# Mutating a nanobody against UPF0250 protein HMPREF0551_2012

Target, the bacterial UPF0250 protein HMPREF0551_2012: MTDPKHPEHLTNEAVPAEPSAVDPLQFPMEFPLKVMGKNEPGFTETIADVLGRHIADFDPKTLDVRHSKGGNYLSLTATFTAHSRQQLDDLYRELSALPQVSYLI

Starting nanobody, numbered sequentially along its chain: EVQLLESGGGEVQPGGSLRLSCAASGFTFSDIMMHWYRQAPGKQREWVSTIMISGGTNYAESVKGRFTISRDNAKNTLYLQMSSLRAEDTAVYYCARSEGPPTFPVVWGQGTLVTVKP

The two are predicted to dock like this:
Amino acid sequence: MTDPKHPEHLTNEAVPAEPSAVDPLQFPMEFPLKVMGKNEPGFTETIADVLGRHIADFDPKTLDVRHSKGGNYLSLTATFTAHSRQQLDDLYRELSALPQVSYLI
Amino acid sequence: EVQLLESGGGEVQPGGSLRLSCAASGFTFSDIMMHWYRQAPGKQREWVSTIMISGGTNYAESVKGRFTISRDNAKNTLYLQMSSLRAEDTAVYYCARSEGPPTFPVVWGQGTLVTVKP
């Protein structure tokens, strides 16, 4: 786990266990992002617009769009080259603030 | 001096309920995704639930319909309402925050133990 401000002193050590976070992020890296929301008009376009503002070489044609079993939700997967921690933080903060987004990983 | 402090754990019978709290300080709570994770003895820490900045929520399949994540931004407090508890829910429960991907939380609490008696 990487936090530029020393994440280890904030980690709970009460349970002797395997680490829950494995690697510091090393850039550039190929990064998979999955986002889900209700299958409503404009969802895919909204997400593609956000991605395009944070990813300089983003090609919307590479966005993998899947429907849930009942068709009520869309799952969008974007695999892109991430160049910095700040890029990922900014992207996820914007996506997480969208009311249309139900799930983000 | 970011701090997360979990509370509300304890022993409970199967089918019982508990409410966990996580008191947060040292950051702007309303601008951050918050998460619950848990770690059972001998297992890896696993994701339980996320509440997004917008208020949207998500859950691991194993807890859907039984657990409810919520936040009170005025009190800087994250909650996990657990119901219909099962023996497999026995674990130390951690709150966590992340600025970026949920798979890389940057701050963890100390954890609070939940024991569901067999």

The structures and binding effects described here all came from computation, not measurement.

## Round 1: N58P + P105E

The starting nanobody was the first template. Its N58, in CDR2, lay against target Y103, while its P105, in CDR3, had no consistent partner. Predicted binding moved downward. The variant could not be placed reliably; proline may have distorted the CDR2 backbone, though either mutation could have been responsible.

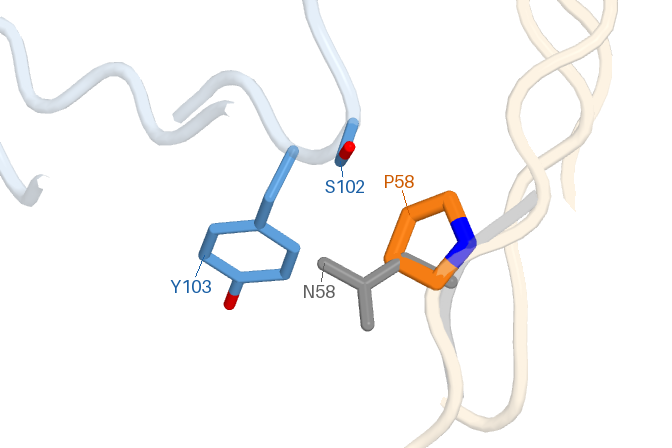
N58P overlaid on the template pose near target S102 and Y103, with the old side chain gray, the new one orange and target residues blue. Only one of the repeated predictions is pictured each time, with dashes for its possible hydrogen bonds; the discussion ignores those that don't recur across predictions.

## Round 2: S54I + P102A

Binder S54 shared a backbone hydrogen bond with target S96 and touched A97, while binder P102 nestled against target Y92, L104 and I105. The mutations were predicted to disfavor binding. No dependable complex emerged, but alanine plausibly sacrificed both proline's rigidity and its nonpolar surface.

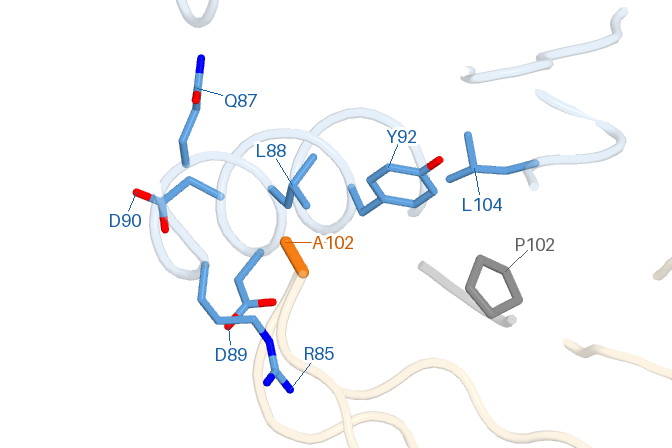
P102A overlaid on the template pose, near target L88, Y92 and L104.

## Round 3: M33Q + N58L

Binder M33, in CDR1, rested on target Y92 and S96, and binder N58 on target Y103. The computed consequence was a loss of binding. The geometry was unresolved, although glutamine's amide may have suited the tyrosine ring less than methionine did.

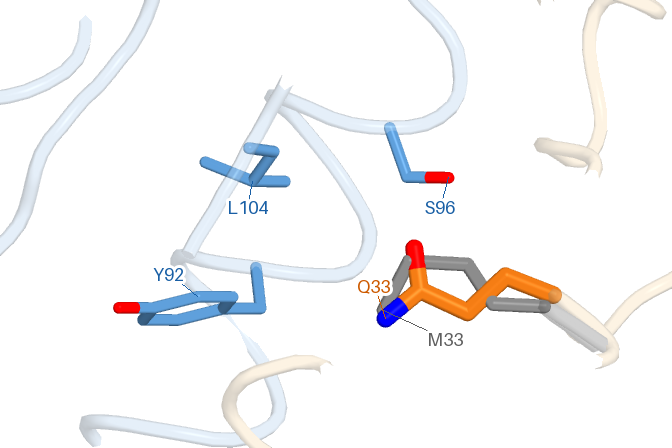
M33Q overlaid on the template pose, with target Y92, S96 and L104.

## Round 4: S54I + V106H

Binder S54 adjoined the target helix at S96 and A97; binder V106 only grazed target R85. Against the template, the variant was predicted to bind more weakly. Its placement was uncertain. Branched isoleucine might have strained the backbone hydrogen bond, but again it was not tested alone.

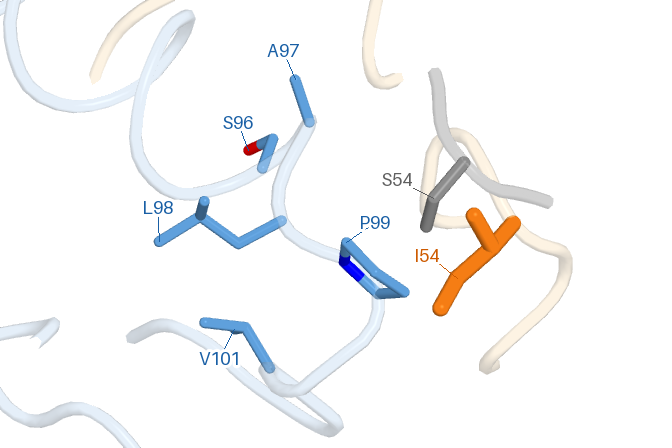
S54I beside target S96, A97 and P99.

## Round 5: S54N + G100M + V106D

Binder S54 and G100 hydrogen-bonded through their backbones to target S96 and D89, respectively, and binder V106 brushed target R85. Modelled affinity went down. With no trustworthy structure, one possibility was that CDR3 needed glycine's backbone freedom.

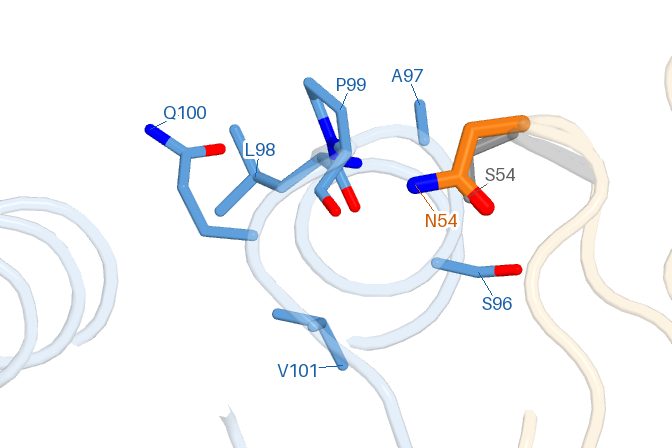
S54N overlaid on the template pose, along target S96 to V101.

## Round 6: G100Y + P105F

Aromatic residues replaced binder G100, the backbone partner of target D89, and binder P105, which lacked a lasting contact. The pair disfavored binding in the prediction. No clear binding mode followed; replacing both a glycine and a proline could have reshaped CDR3.

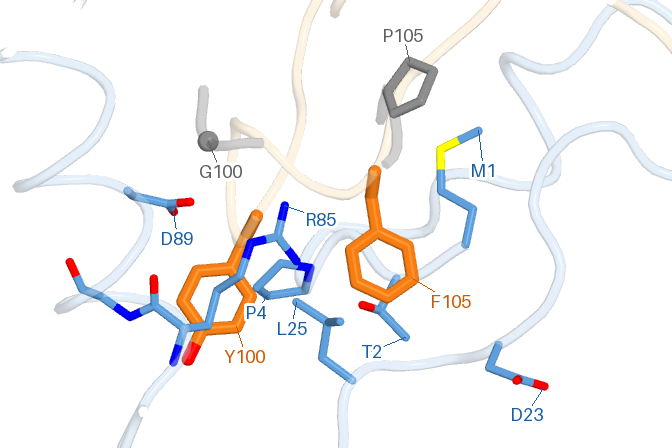
G100Y + P105F overlaid on the template pose, near target L25, R85 and D89.

## Round 7: N58R + F104Y

Binder N58 touched target Y103, and binder F104 sat against target L25 and F31. For complex formation, the prediction was a loss. The new contacts could not be assigned, but a hydroxyl might have been costly to bury among those hydrophobic neighbors, and arginine may have fitted poorly too.

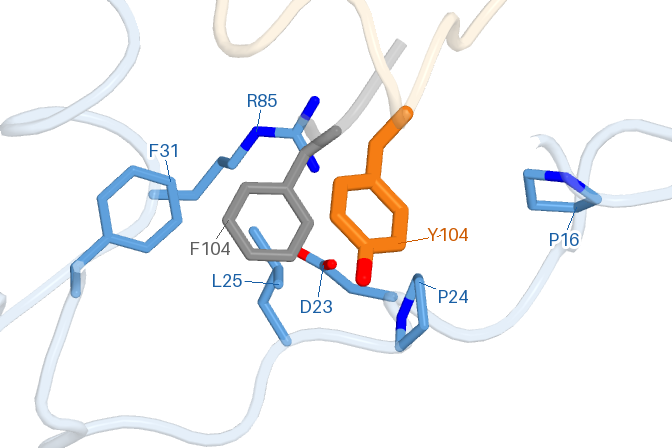
F104Y among target P24, L25, F31 and R85.

## Round 8: S54N + G100D

Both binder positions supplied backbone hydrogen bonds, S54 to target S96 and G100 to target D89. The variant was expected to bind less tightly than the template. It found no convincing orientation, perhaps because aspartate restricted the loop while bringing negative charge toward target D89.

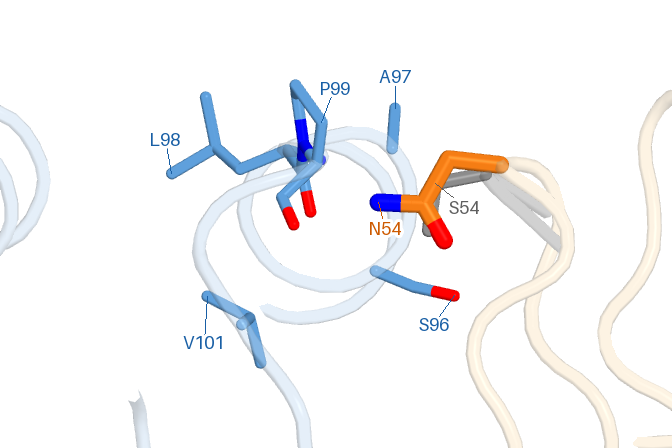
S54N overlaid on the template pose, beside target S96, A97 and V101.

## Round 9: E99D + V106F

Binder E99 pressed against the similarly charged target D89, while binder V106 skimmed target R85. Predicted binding declined. The complex was too uncertain to explain why, although aspartate retained the negative charge and phenylalanine added bulk at the rim.

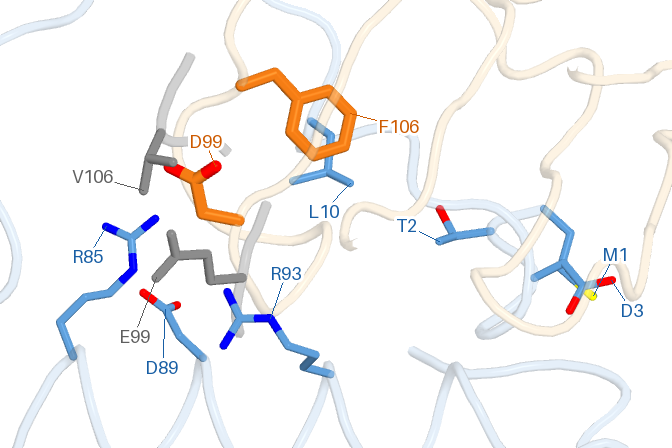
E99D + V106F with target R85, D89 and R93.

## Round 10: M33S + M52S

Binder M33 covered target Y92 and S96, and binder M52 reached target S96, S102 and L104. The serines were computed to disfavor binding. No reliable arrangement resulted; such short, polar side chains probably could not fill the space between the target's helix and strand.

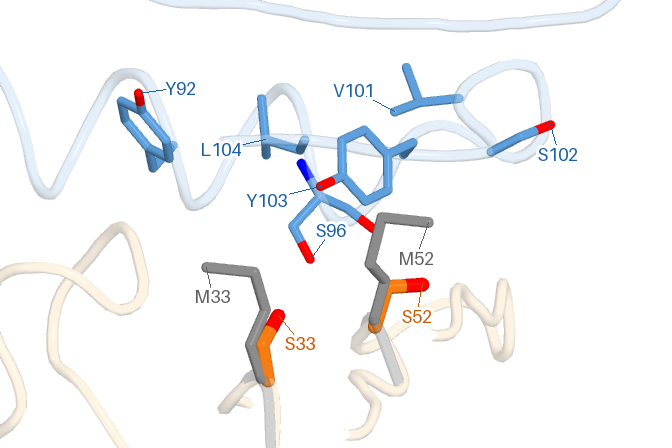
M33S + M52S overlaid on the template pose, facing target Y92, S96, S102 and L104.

## Round 11: I53T + E99N + P101L

Binder I53 lay along target R93, S96 and A97, hydrogen-bonding through its backbone to S96. Binder E99 met target D89, and binder P101 met target F31, L88 and Y92. The modelled consequence was a loss, leaving the starting design as the template. Placement was doubtful, but disturbed nonpolar packing may have outweighed any relief of charge repulsion.

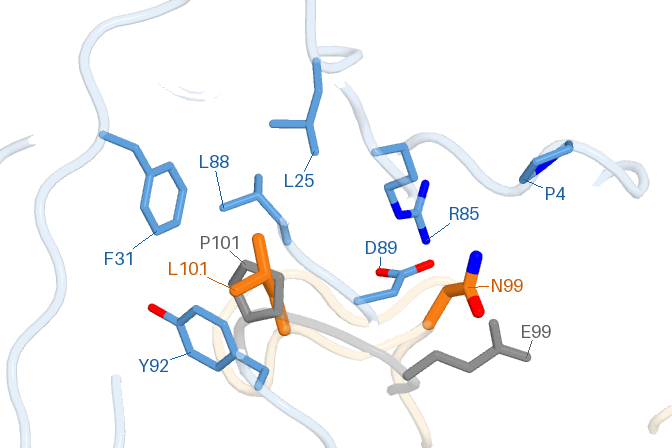
E99N + P101L overlaid on the template pose, near target F31, L88, D89 and Y92.

## Round 12: G56N + E99Y + T103G

Binder G56 and T103 had no regular partners, while binder E99 abutted target D89. This variant was predicted to bind more tightly than the template, and replaced it.

The nanobody shifted, and its N56 hydrogen-bonded to the backbone of target P99 and V101. Binder Y99 lay against target D89 without the like charge, while binder G103 remained unengaged. Elsewhere, binder D31 gained packing against target R93, and binder N58 a hydrogen bond to the backbone of target S102. Added hydrogen bonding and reduced repulsion were both plausible causes, but could not be separated.

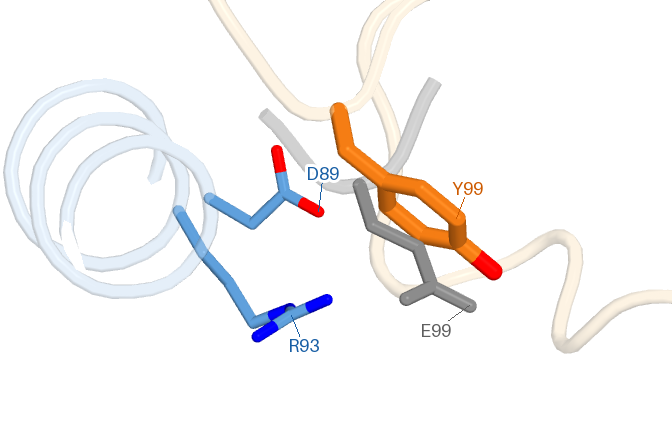
E99Y beside target D89 and R93.

## Round 13: S54W + P101F

In the new template, binder S54 still met target S96 and A97, and binder P101 touched target F31 and Y92. Predicted binding fell steeply. The variant had no credible docked position; the large rings probably overfilled sites suited to compact residues.

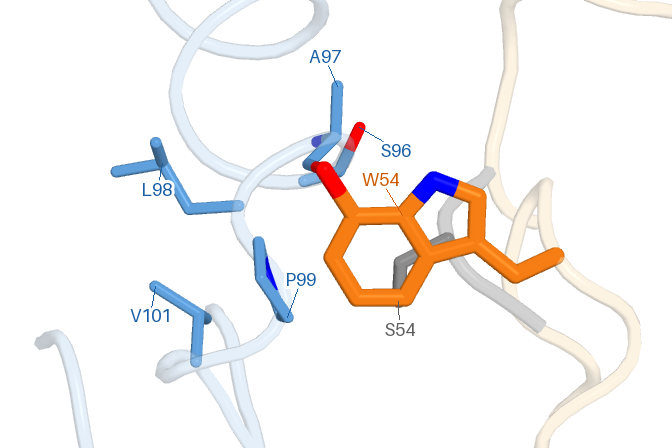
S54W near target S96, A97 and P99.

## Round 14: M52D + P101G

Binder M52 contacted target S96, Y103 and L104, while binder P101 leaned on target F31 and Y92. The mutations strongly disfavored binding in the model. Although the structure was unsettled, burying a carboxylate and removing the proline ring were both likely penalties.

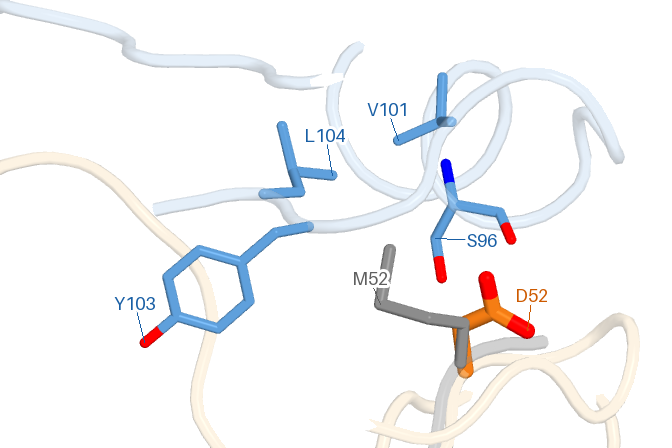
M52D overlaid on the template pose, with target S96, Y103 and L104.

## Round 15: D31F + P105L

Binder D31 engaged target R93 through packing and a backbone hydrogen bond, while binder P105 just reached target R85. The computed consequence was a large loss of binding. No firm geometry remained. Phenylalanine may have forfeited an attraction to the arginine, or leucine may have loosened CDR3.

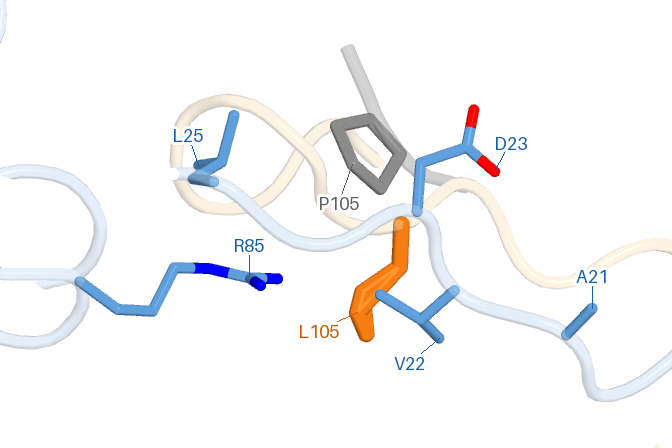
P105L overlaid on the template pose, near target D23, L25 and R85.

## Round 16: D31E + Y99D

Binder D31 rested against target R93, and binder Y99 against target D89. Compared with the template, the variant had tighter predicted binding, and both mutations were carried forward.

Binder E31 only brushed target R93, and binder D99 put a like charge back against target D89, so the local contacts did not explain the gain. The accompanying repositioning may have mattered: binder M52 exchanged target Y103 for S102, and binder P101 picked up target L88.

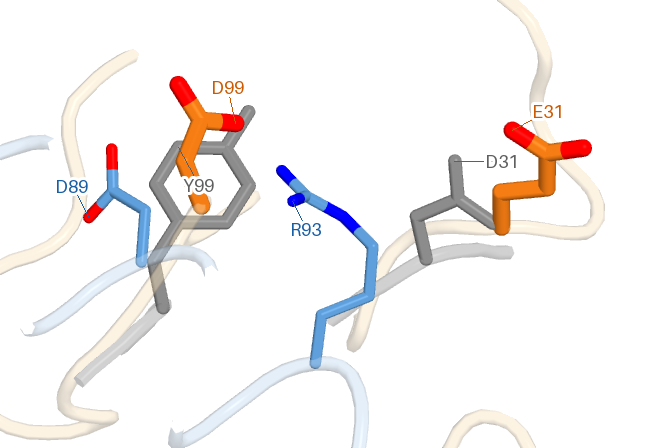
D31E + Y99D with target D89 and R93.

## Round 17: E31D + V106D

Binder E31 and V106 made glancing contacts with target R93 and R85, respectively. Predicted binding showed essentially no movement, and the template was kept.

Both new aspartates stayed at the margins, although the nanobody shifted and its D99 formed a salt bridge with target R93. The cost of stripping water from those charges may have offset their attraction.

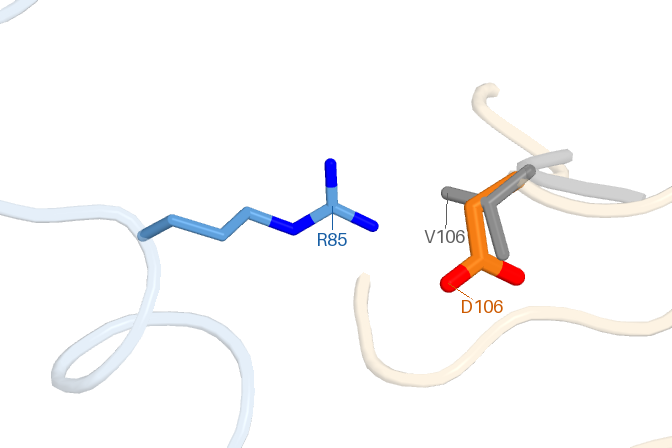
V106D beside target R85.

## Round 18: G100A + P101L

Binder G100 lightly touched target L88, D89 and Y92, and binder P101 fitted against target F31, L88 and Y92. The pair was predicted to disfavor binding heavily.

In the shifted complex, binder A100 contacted target L88 and made a backbone hydrogen bond to target D89, while binder M52 gained target L104. However, binder L101 kept only target F31 and Y92, and binder P102 lost target Y92. The glycine–proline–proline segment seemingly depended on a shape that extra hydrophobic bulk could not replace.

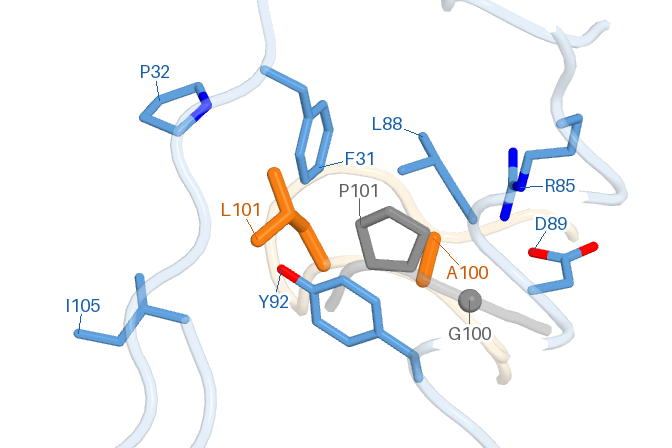
G100A + P101L near target F31, L88, D89 and Y92, with the template overlaid on the variant's pose.

## Round 19: D99Y + V106D

Binder D99 sat against the acidic target D89, and binder V106 at the fringe of target R85. The predicted consequence was a gain in binding, and the variant became the template.

Binder Y99 spanned target D89 and R93, while binder D106 hardly engaged target R85. As the nanobody moved, its framework joined in: W47 met target E18 and P19, and binder E61 made a backbone hydrogen bond to target E18. Tyrosine may have helped by trading repulsion for packing. Yet the reverse mutation accompanied a predicted gain in round 16, so any advantage probably depended on the other mutations and the overall orientation.

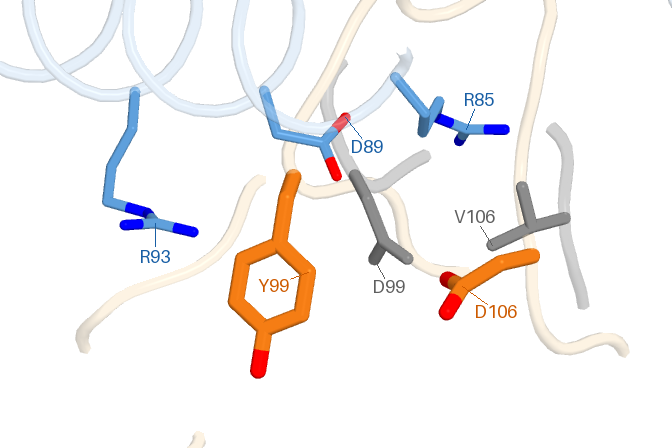
D99Y + V106D with target R85, D89 and R93.

## The resulting nanobody

The best design carried D31E + G56N + E99Y + T103G + V106D. Its predicted binding was far better than that of the starting nanobody, and its interface was modelled with confidence.

Its sequence: EVQLLESGGGEVQPGGSLRLSCAASGFTFSEIMMHWYRQAPGKQREWVSTIMISGNTNYAESVKGRFTISRDNAKNTLYLQMSSLRAEDTAVYYCARSYGPPGFPDVWGQGTLVTVKP

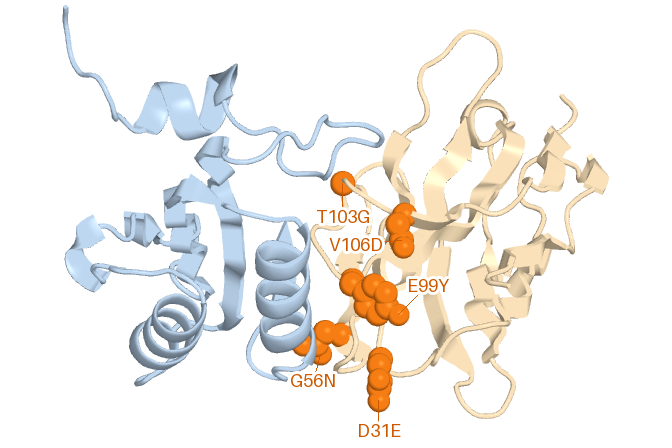
The whole complex, with the target pale blue, the binder pale orange and side chains differing from the start as orange spheres.

## What this target wants from a binder

The predictions favored a compact, nonpolar CDR3 over the target's hydrophobic surface. Binder P101 and P102 together covered target F31, L88, Y92, L104 and I105, with flexible G100 preceding them in the binder loop. Binder F104 extended that cover to target P24 and L25. Long, nonpolar side chains at binder M33, M52 and I53 lined the target helix around S96 and the neighboring strand.

They also favored small polar CDR2 residues that hydrogen-bonded to the target's backbone: binder S54 with target S96, binder N56 with target P99 and V101, and binder N58 with target S102. Tyrosine at binder position 99 suited target D89 and R93 in the best design, although aspartate was also accommodated. Acidic residues at binder positions 31 and 106 were tolerated at the rim, without a demonstrated benefit of their own.

The predictions argued against combinations that enlarged binder positions 54 or 100, replaced the CDR3 prolines, or made binder M33, M52, I53 or F104 more polar. Because every round changed several residues, these preferences remained inferences from combinations.